Tuning a nanobody against a BON domain

How do you grip a surface that is part grease and part charge? On this BON domain-containing protein from Planctomycetota, leucines and valines lie beside arginines and a glycine-rich loop. A binder has to cover the hydrocarbon while accommodating the polar groups. Every structure and binding effect here comes from a model, with no experiment behind it.

The target: MQQSSTSQPDASFAVQADSHRNTSDRESSQETAVIKRIRFAFSTNPKVRAFSAGLQVSLEGSRIVLQGQAPSEADRQSLTALIRQAGVLGQICNHVLVG

The starting nanobody: QVQLVESGGGLVQAGDSLRVSCAGSGFTSSIQAMGWFRQAPGKEREFVASITSDGFTFYADSVRGRFTISRDNAESMMYLQMNSLKPEDTAVYYCAALRGGVTLDDDPDGYDYWGQGTQVTVSS

Folding the sequences together gives this model.
Amino acid sequence: MQQSSTSQPDASFAVQADSHRNTSDRESSQETAVIKRIRFAFSTNPKVRAFSAGLQVSLEGSRIVLQGQAPSEADRQSLTALIRQAGVLGQICNHVLVG
Amino acid sequence: QVQLVESGGGLVQAGDSLRVSCAGSGFTSSIQAMGWFRQAPGKEREFVASITSDGFTFYADSVRGRFTISRDNAESMMYLQMNSLKPEDTAVYYCAALRGGVTLDDDPDGYDYWGQGTQVTVSS
């Protein structure tokens, strides 16, 4: 039902294959994989793609922090849903400004 | 301390339905997300489904449209309704929970707590 709207390929296609890396690189690769999945979700949504280059996505401790600007409150609000729909877990702090 | 106990596994025939449950205890704070993983003999643990505390669900492609994850209103129970079961669904099913941190729902290394598993066997 809700899953019919997810048209993206299997997330396992990400470049973050675990081969050829040590354990500390694997942990760093996990953070990179989260950010890549978020940026991919942003790039595949037509409304968000239009302003996504100006967005900053960072991981701070146990949180995902979004900063930058969005054209409208609706656009700002949509960022959280897109991240969840991409299978990203964790607290989201949406500090994106409207304007 | 958070403990997770799966139940409801069993032997069924292809095409049957089965519901497995995950009972949680020891919650002193909210759980951000819960998920189901499965592991068949000789294979790596595989993501099945996840559900967040704010109600978003996500499914592996192999089960999309056949399985439904849900949580009880009390948030201490999670269910996986498995319809149209196939022999390749045979596995030990594990529930997992994320209390904190940032991860992908399909990454087993990101979950904080795990149950001991319940066996599901689908015969042809």

Numbering runs sequentially along each chain, with no antibody scheme. The binder's CDR3 loop does most of the initial touching, forming backbone hydrogen bonds to target G87 and L89, hydrophobic contacts around V34, and salt bridges to R26 and R37. CDR2 reaches target R84, and CDR1 lies by L89 and G90. Every edit is to the binder, and each variant is compared with the parent, the best design so far.

We begin in CDR3, where T103 rests against target L89 and hydrogen-bonds to it backbone to backbone, while D109 pairs with target R26. What do T to W at position 103 and D to A at position 109 do to affinity?

Result: They reduce predicted affinity. W103 keeps the backbone bond but leans on target Q30, the salt bridge disappears, and the binder shifts, taking its Y111 off L89. Either edit could be responsible, and both are dropped.

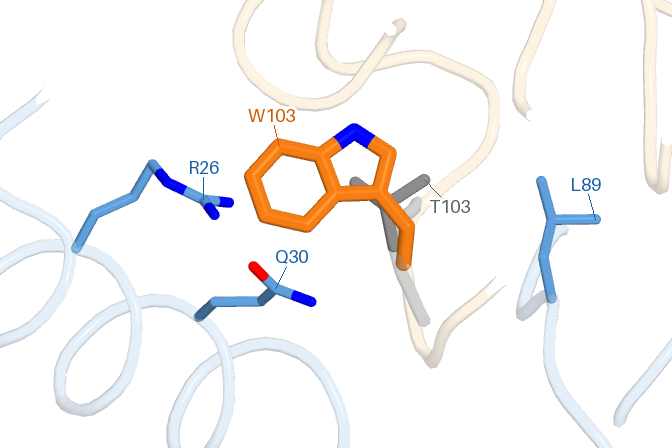
T to W at position 103 near target R26, Q30 and L89, with the old side chain gray, the new one orange and target residues blue. Here and below, any dashes link polar atoms that lie close in one sampled model; the text follows the consensus of the predictions, so the two can differ.

CDR3's V102 nestles among target V34, S62, R63 and I64. Does V to I at position 102 gain or lose affinity?

Result: Neither, by prediction. The extra carbon also reaches target L59, so there seems to be room for it but little reward. Valine stays.

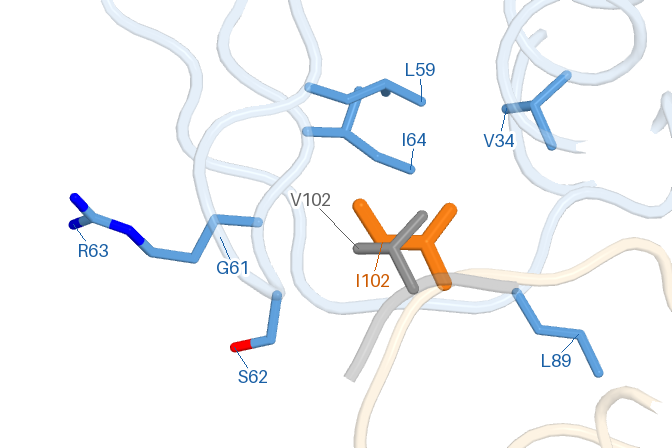
V to I at position 102 among target V34, L59, S62, R63 and I64.

D105 in CDR3 forms a salt bridge with target R37, bonds to the G87 backbone and lies against G87 and L89. Which way does binding move with D to I at position 105?

Result: Sharply upward in the model, and this becomes the parent. Isoleucine gives up the salt bridge but keeps the other contacts. Nearby, binder Q32 settles against L89 as A33 and T103 leave it. Burying a carboxylate beside a leucine probably costs more than the salt bridge repays, especially with binder D106 also available to R37.

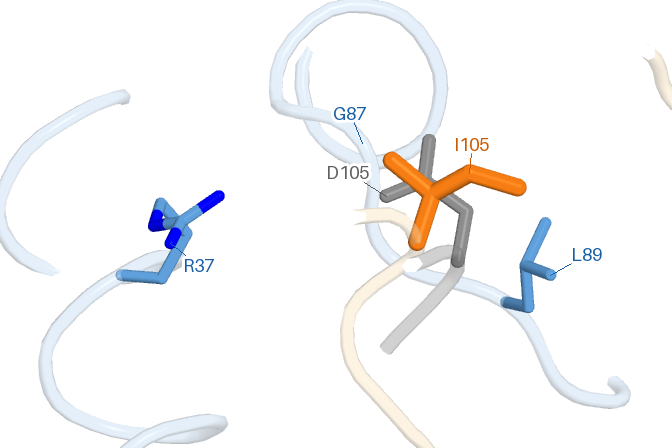
D to I at position 105 beside target R37, G87 and L89.

CDR2's F58 covers target G87, and CDR3's G101 grazes target S62, L89 and G90. Do F to Y at position 58 and G to T at position 101 strengthen binding?

Result: No, predicted binding stays about the same. In a shifted pose, Y58 adds a hydrogen bond to the target's R84 backbone and T101 remains peripheral. The new bond may merely replace one to water. Neither edit is kept.

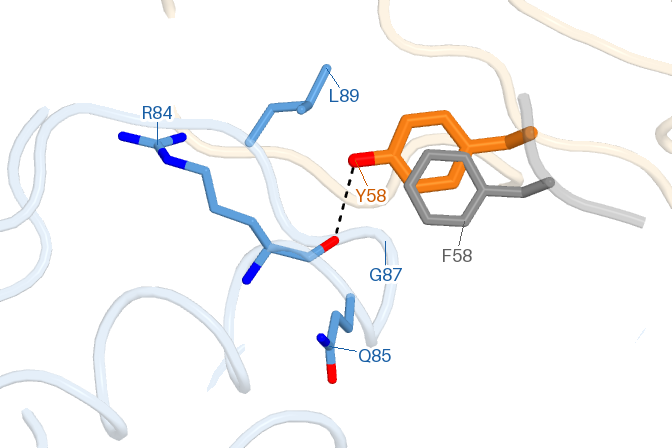
F to Y at position 58 near target R84, Q85, G87 and L89.

What does G to P at position 101, that same lightly touching glycine, do to affinity?

Result: It greatly reduces computed affinity, so glycine stays. Proline still brushes target S62 and L89, but the pose moves and binder Q32 loses L89. Its ring restricts the backbone and removes the amide hydrogen, which may disturb the loop's shape.

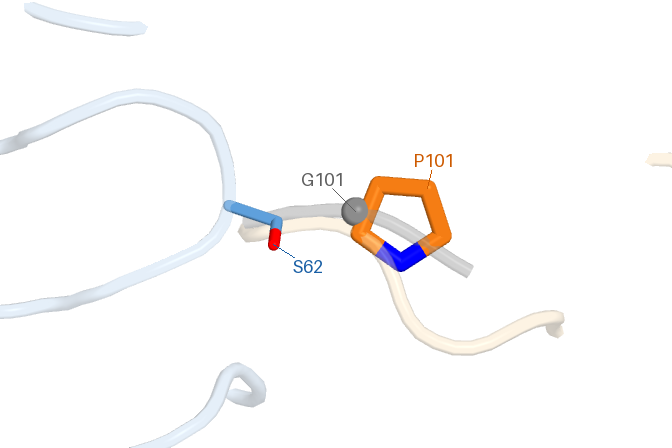
G to P at position 101 beside target S62.

In this parent, D109 only skims target R26 and Q30. Do G to K at position 101 and D to N at position 109 together gain or lose affinity?

Result: No real gain or loss is predicted, and the parent stands. K101 keeps glycine's faint contacts, N109 has no lasting partner, and a shift returns binder T103 to target L89. Both edited positions look too marginal for their charges to matter much.

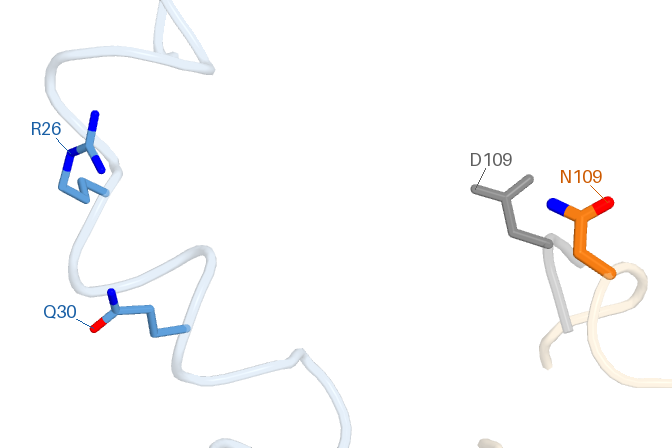
D to N at position 109 near target R26 and Q30.

CDR3's D106 holds the remaining salt bridge to target R37. Which way does binding move with D to T at position 106?

Result: Downward, in the prediction, and the edit is discarded. Threonine finds no steady partner and the binder repositions. A short, neutral side chain apparently cannot replace the carboxylate that offsets R37's charge.

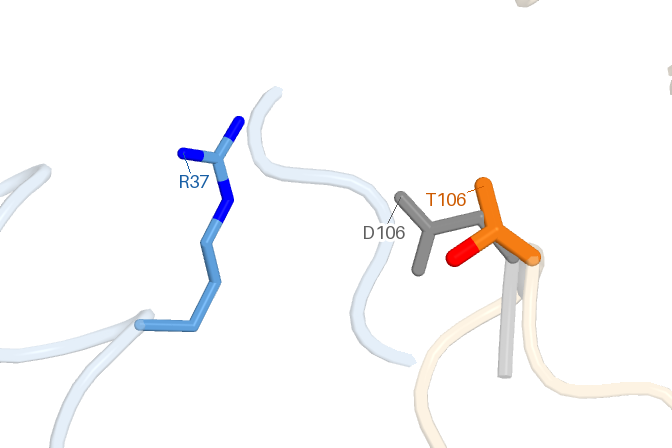
D to T at position 106 beside target R37.

L104 in CDR3 lies along the target helix at A33, V34 and R37. Does L to S at position 104 strengthen binding?

Result: No, modelled binding gets weaker, so leucine stays. Serine hydrogen-bonds to R37 but abandons A33 and V34, and surrounding contacts rearrange as the pose moves. The polar bond seems a poor trade for covering that hydrophobic patch.

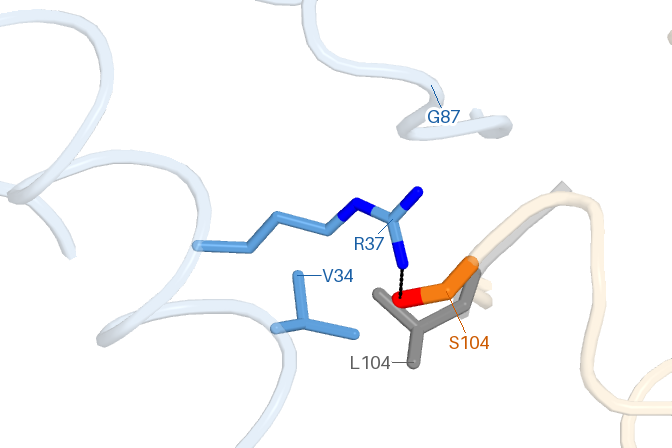
L to S at position 104 near target V34, R37 and G87.

V102 now touches target L59 as well as V34, S62, R63 and I64. What does V to I at position 102 do to affinity in this parent?

Result: It leaves predicted affinity about where it was. The pose shifts, but isoleucine meets the same residues, which valine presumably covers well enough. It is not adopted.

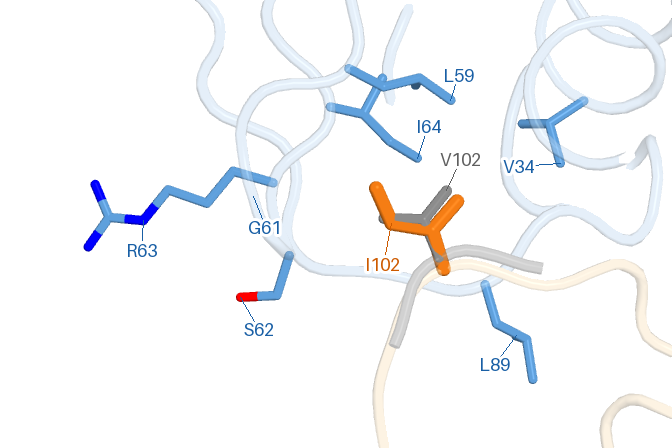
V to I at position 102 surrounded by target V34, L59, S62, R63 and I64.

G110 in CDR3 has no consistent contact with the target. Does G to A at position 110 gain or lose affinity?

Result: It gains predicted affinity and becomes the parent. The pose adjusts and alanine just brushes target Q30, too little to explain the gain. One possibility is that replacing flexible glycine steadies the loop.

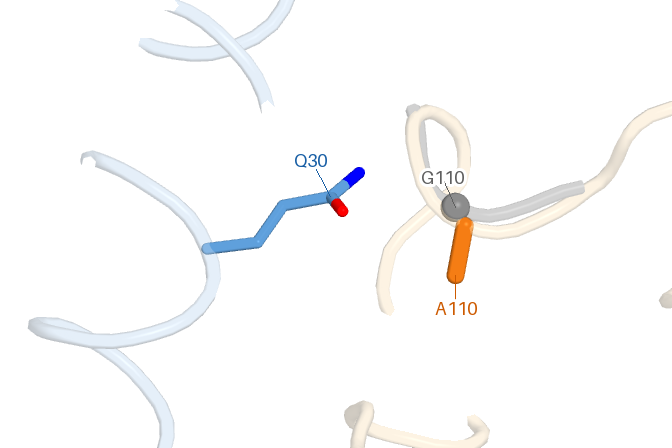
G to A at position 110 near target Q30.

L104 now contacts target V88 along with A33, V34 and R37. Which way does binding move with L to K at position 104?

Result: Steeply downward in the model, and the edit is rejected. In the altered pose, lysine keeps A33 and R37 but loses V34 and V88. Its positive charge sits near R37's, so repulsion probably compounds the lost hydrophobic contact.

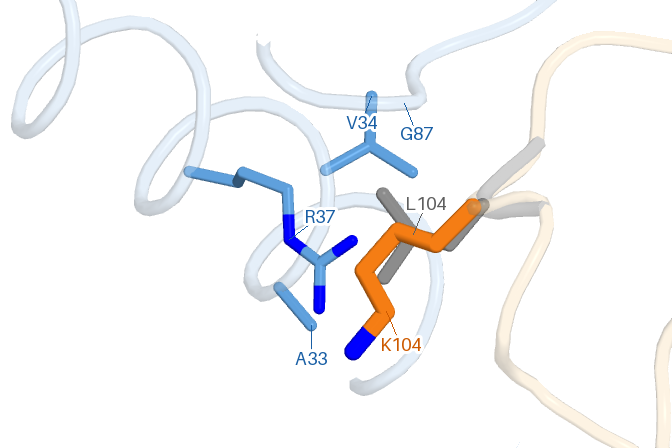
L to K at position 104 near target A33, V34, R37 and G87.

The binder's Y59, in CDR2, makes no steady contact with the target. Does Y to I at position 59 strengthen binding?

Result: No, expected binding stays about the same. Although the pose moves, isoleucine finds no partner either, as fits a position outside the interface. The parent is unchanged.

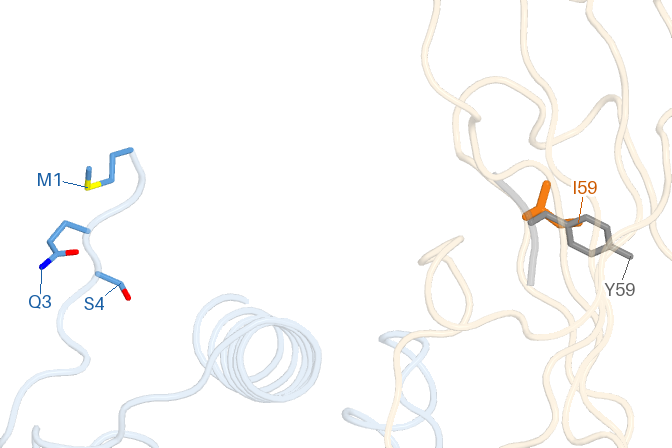
Y to I at position 59, shown with target M1, Q3 and S4.

I105 sits against target G87 and L89 and bonds to the G87 backbone. What does I to F at position 105 do to affinity?

Result: It reduces predicted affinity severely, so isoleucine stays. Phenylalanine keeps the same partners while the binder shifts and its F56 meets target R84. The contacts do not explain the loss, though a broad, rigid ring may fit this spot poorly.

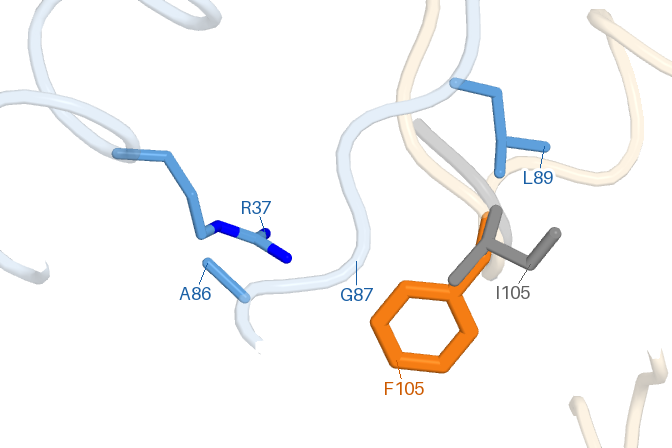
I to F at position 105 near target R37, A86, G87 and L89.

Here G101 lightly touches only target L89 and G90. Does G to P at position 101 gain or lose affinity in this parent?

Result: It loses a great deal of computed affinity and is dropped. Proline presses against target S62, and the shifted binder brings F56 to R84. Since variants carrying threonine or lysine here hold level, proline's backbone constraint is the likelier problem than size.

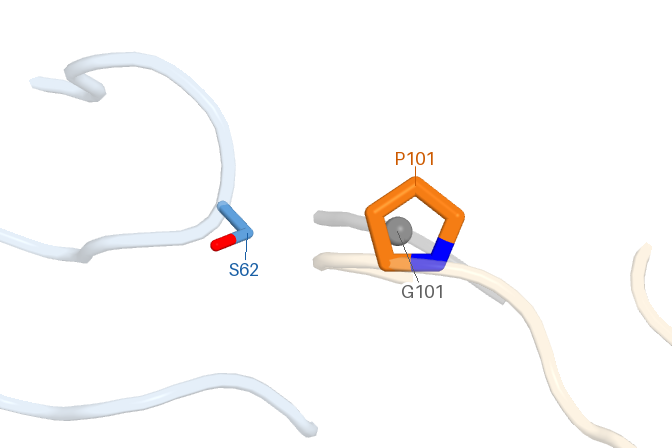
G to P at position 101 next to target S62.

T103 and I105 bond to the backbone at target L89 and G87 respectively, and both side chains touch L89. Which way does binding move with T to V at position 103 and I to L at position 105?

Result: Upward, by prediction, giving a new parent. Both positions keep their contacts, while a shift brings binder F56 against target R84 and binder F58 against A86. Valine trades a hydroxyl for a methyl and leucine moves a branch outward. Either might suit L89 better, but the credit cannot be divided.

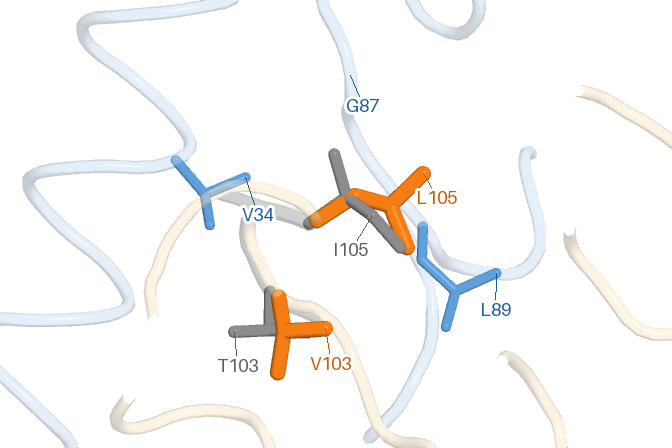
T to V at position 103 and I to L at position 105 near target V34, G87 and L89.

CDR2's T52 also leans on target L89. Does T to I at position 52 strengthen binding?

Result: No, modelled binding is about the same, and threonine stays. Isoleucine keeps the contact without adding another, perhaps because L89 is already well covered.

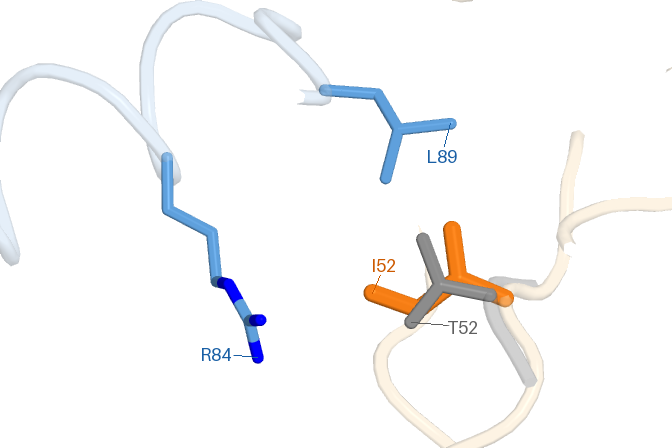
T to I at position 52 near target R84 and L89.

V102 still sits among target V34, L59, S62, R63 and I64. What does V to I at position 102 do to affinity after the edits around it?

Result: It leaves predicted affinity essentially alone, and valine is retained. The contacts are unchanged, suggesting this pocket accepts either branched side chain.

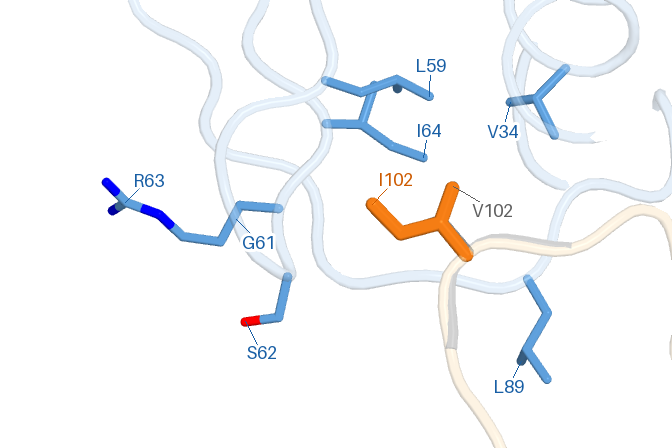
V to I at position 102 with target V34, L59, S62, R63 and I64.

V103 touches target L89 through both its side chain and a backbone hydrogen bond. Does V to A at position 103 gain or lose affinity?

Result: Neither, according to the model, so the parent stands. The pose shifts and alanine loses the side-chain contact but keeps the bond. This position may therefore contribute mainly through its backbone.

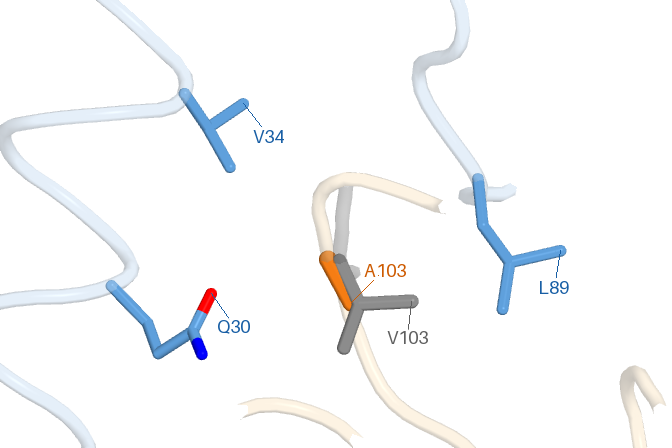
V to A at position 103 near target Q30, V34 and L89.

The best design overall carries T to V at position 103, D to L at position 105 and G to A at position 110. It is predicted to bind far better than the start, with a confidently modelled interface.

Its sequence: QVQLVESGGGLVQAGDSLRVSCAGSGFTSSIQAMGWFRQAPGKEREFVASITSDGFTFYADSVRGRFTISRDNAESMMYLQMNSLKPEDTAVYYCAALRGGVVLLDDPDAYDYWGQGTQVTVSS

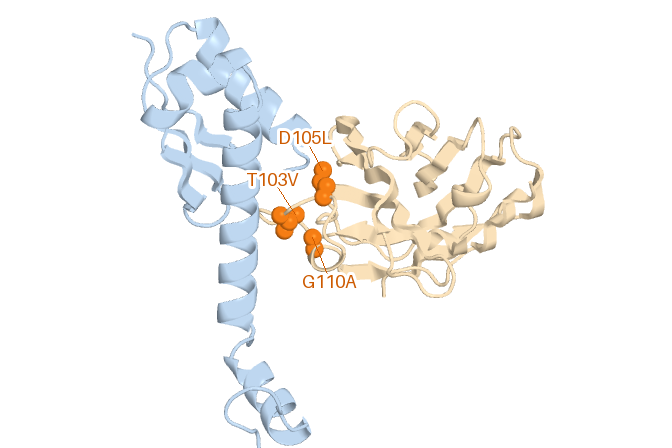
The final complex, with the target pale blue, the binder pale orange and side chains that differ from the start as orange spheres.

So what does this target want? The predictions favor a largely aliphatic CDR3 stretch from 102 to 105, held by backbone bonds from 103 to target L89 and from 105 to target G87. Position 102 takes valine or isoleucine, and 103 does as well with alanine as with valine. Position 104 favors leucine against the target helix, and 105 favors isoleucine or leucine beside L89. Aspartate at 106 supplies the charge partner for target R37, and alanine beats glycine at 110. Binder T52 and L98 help cover L89, while F56 and F58 lie along target R84 to G87.

The predictions argue against proline at 101, serine or especially lysine at 104, aspartate or phenylalanine at 105, and giving up the acid at 106. They favor pairing a charge with R37 from position 106 while keeping the neighboring side chains hydrophobic and modest in size.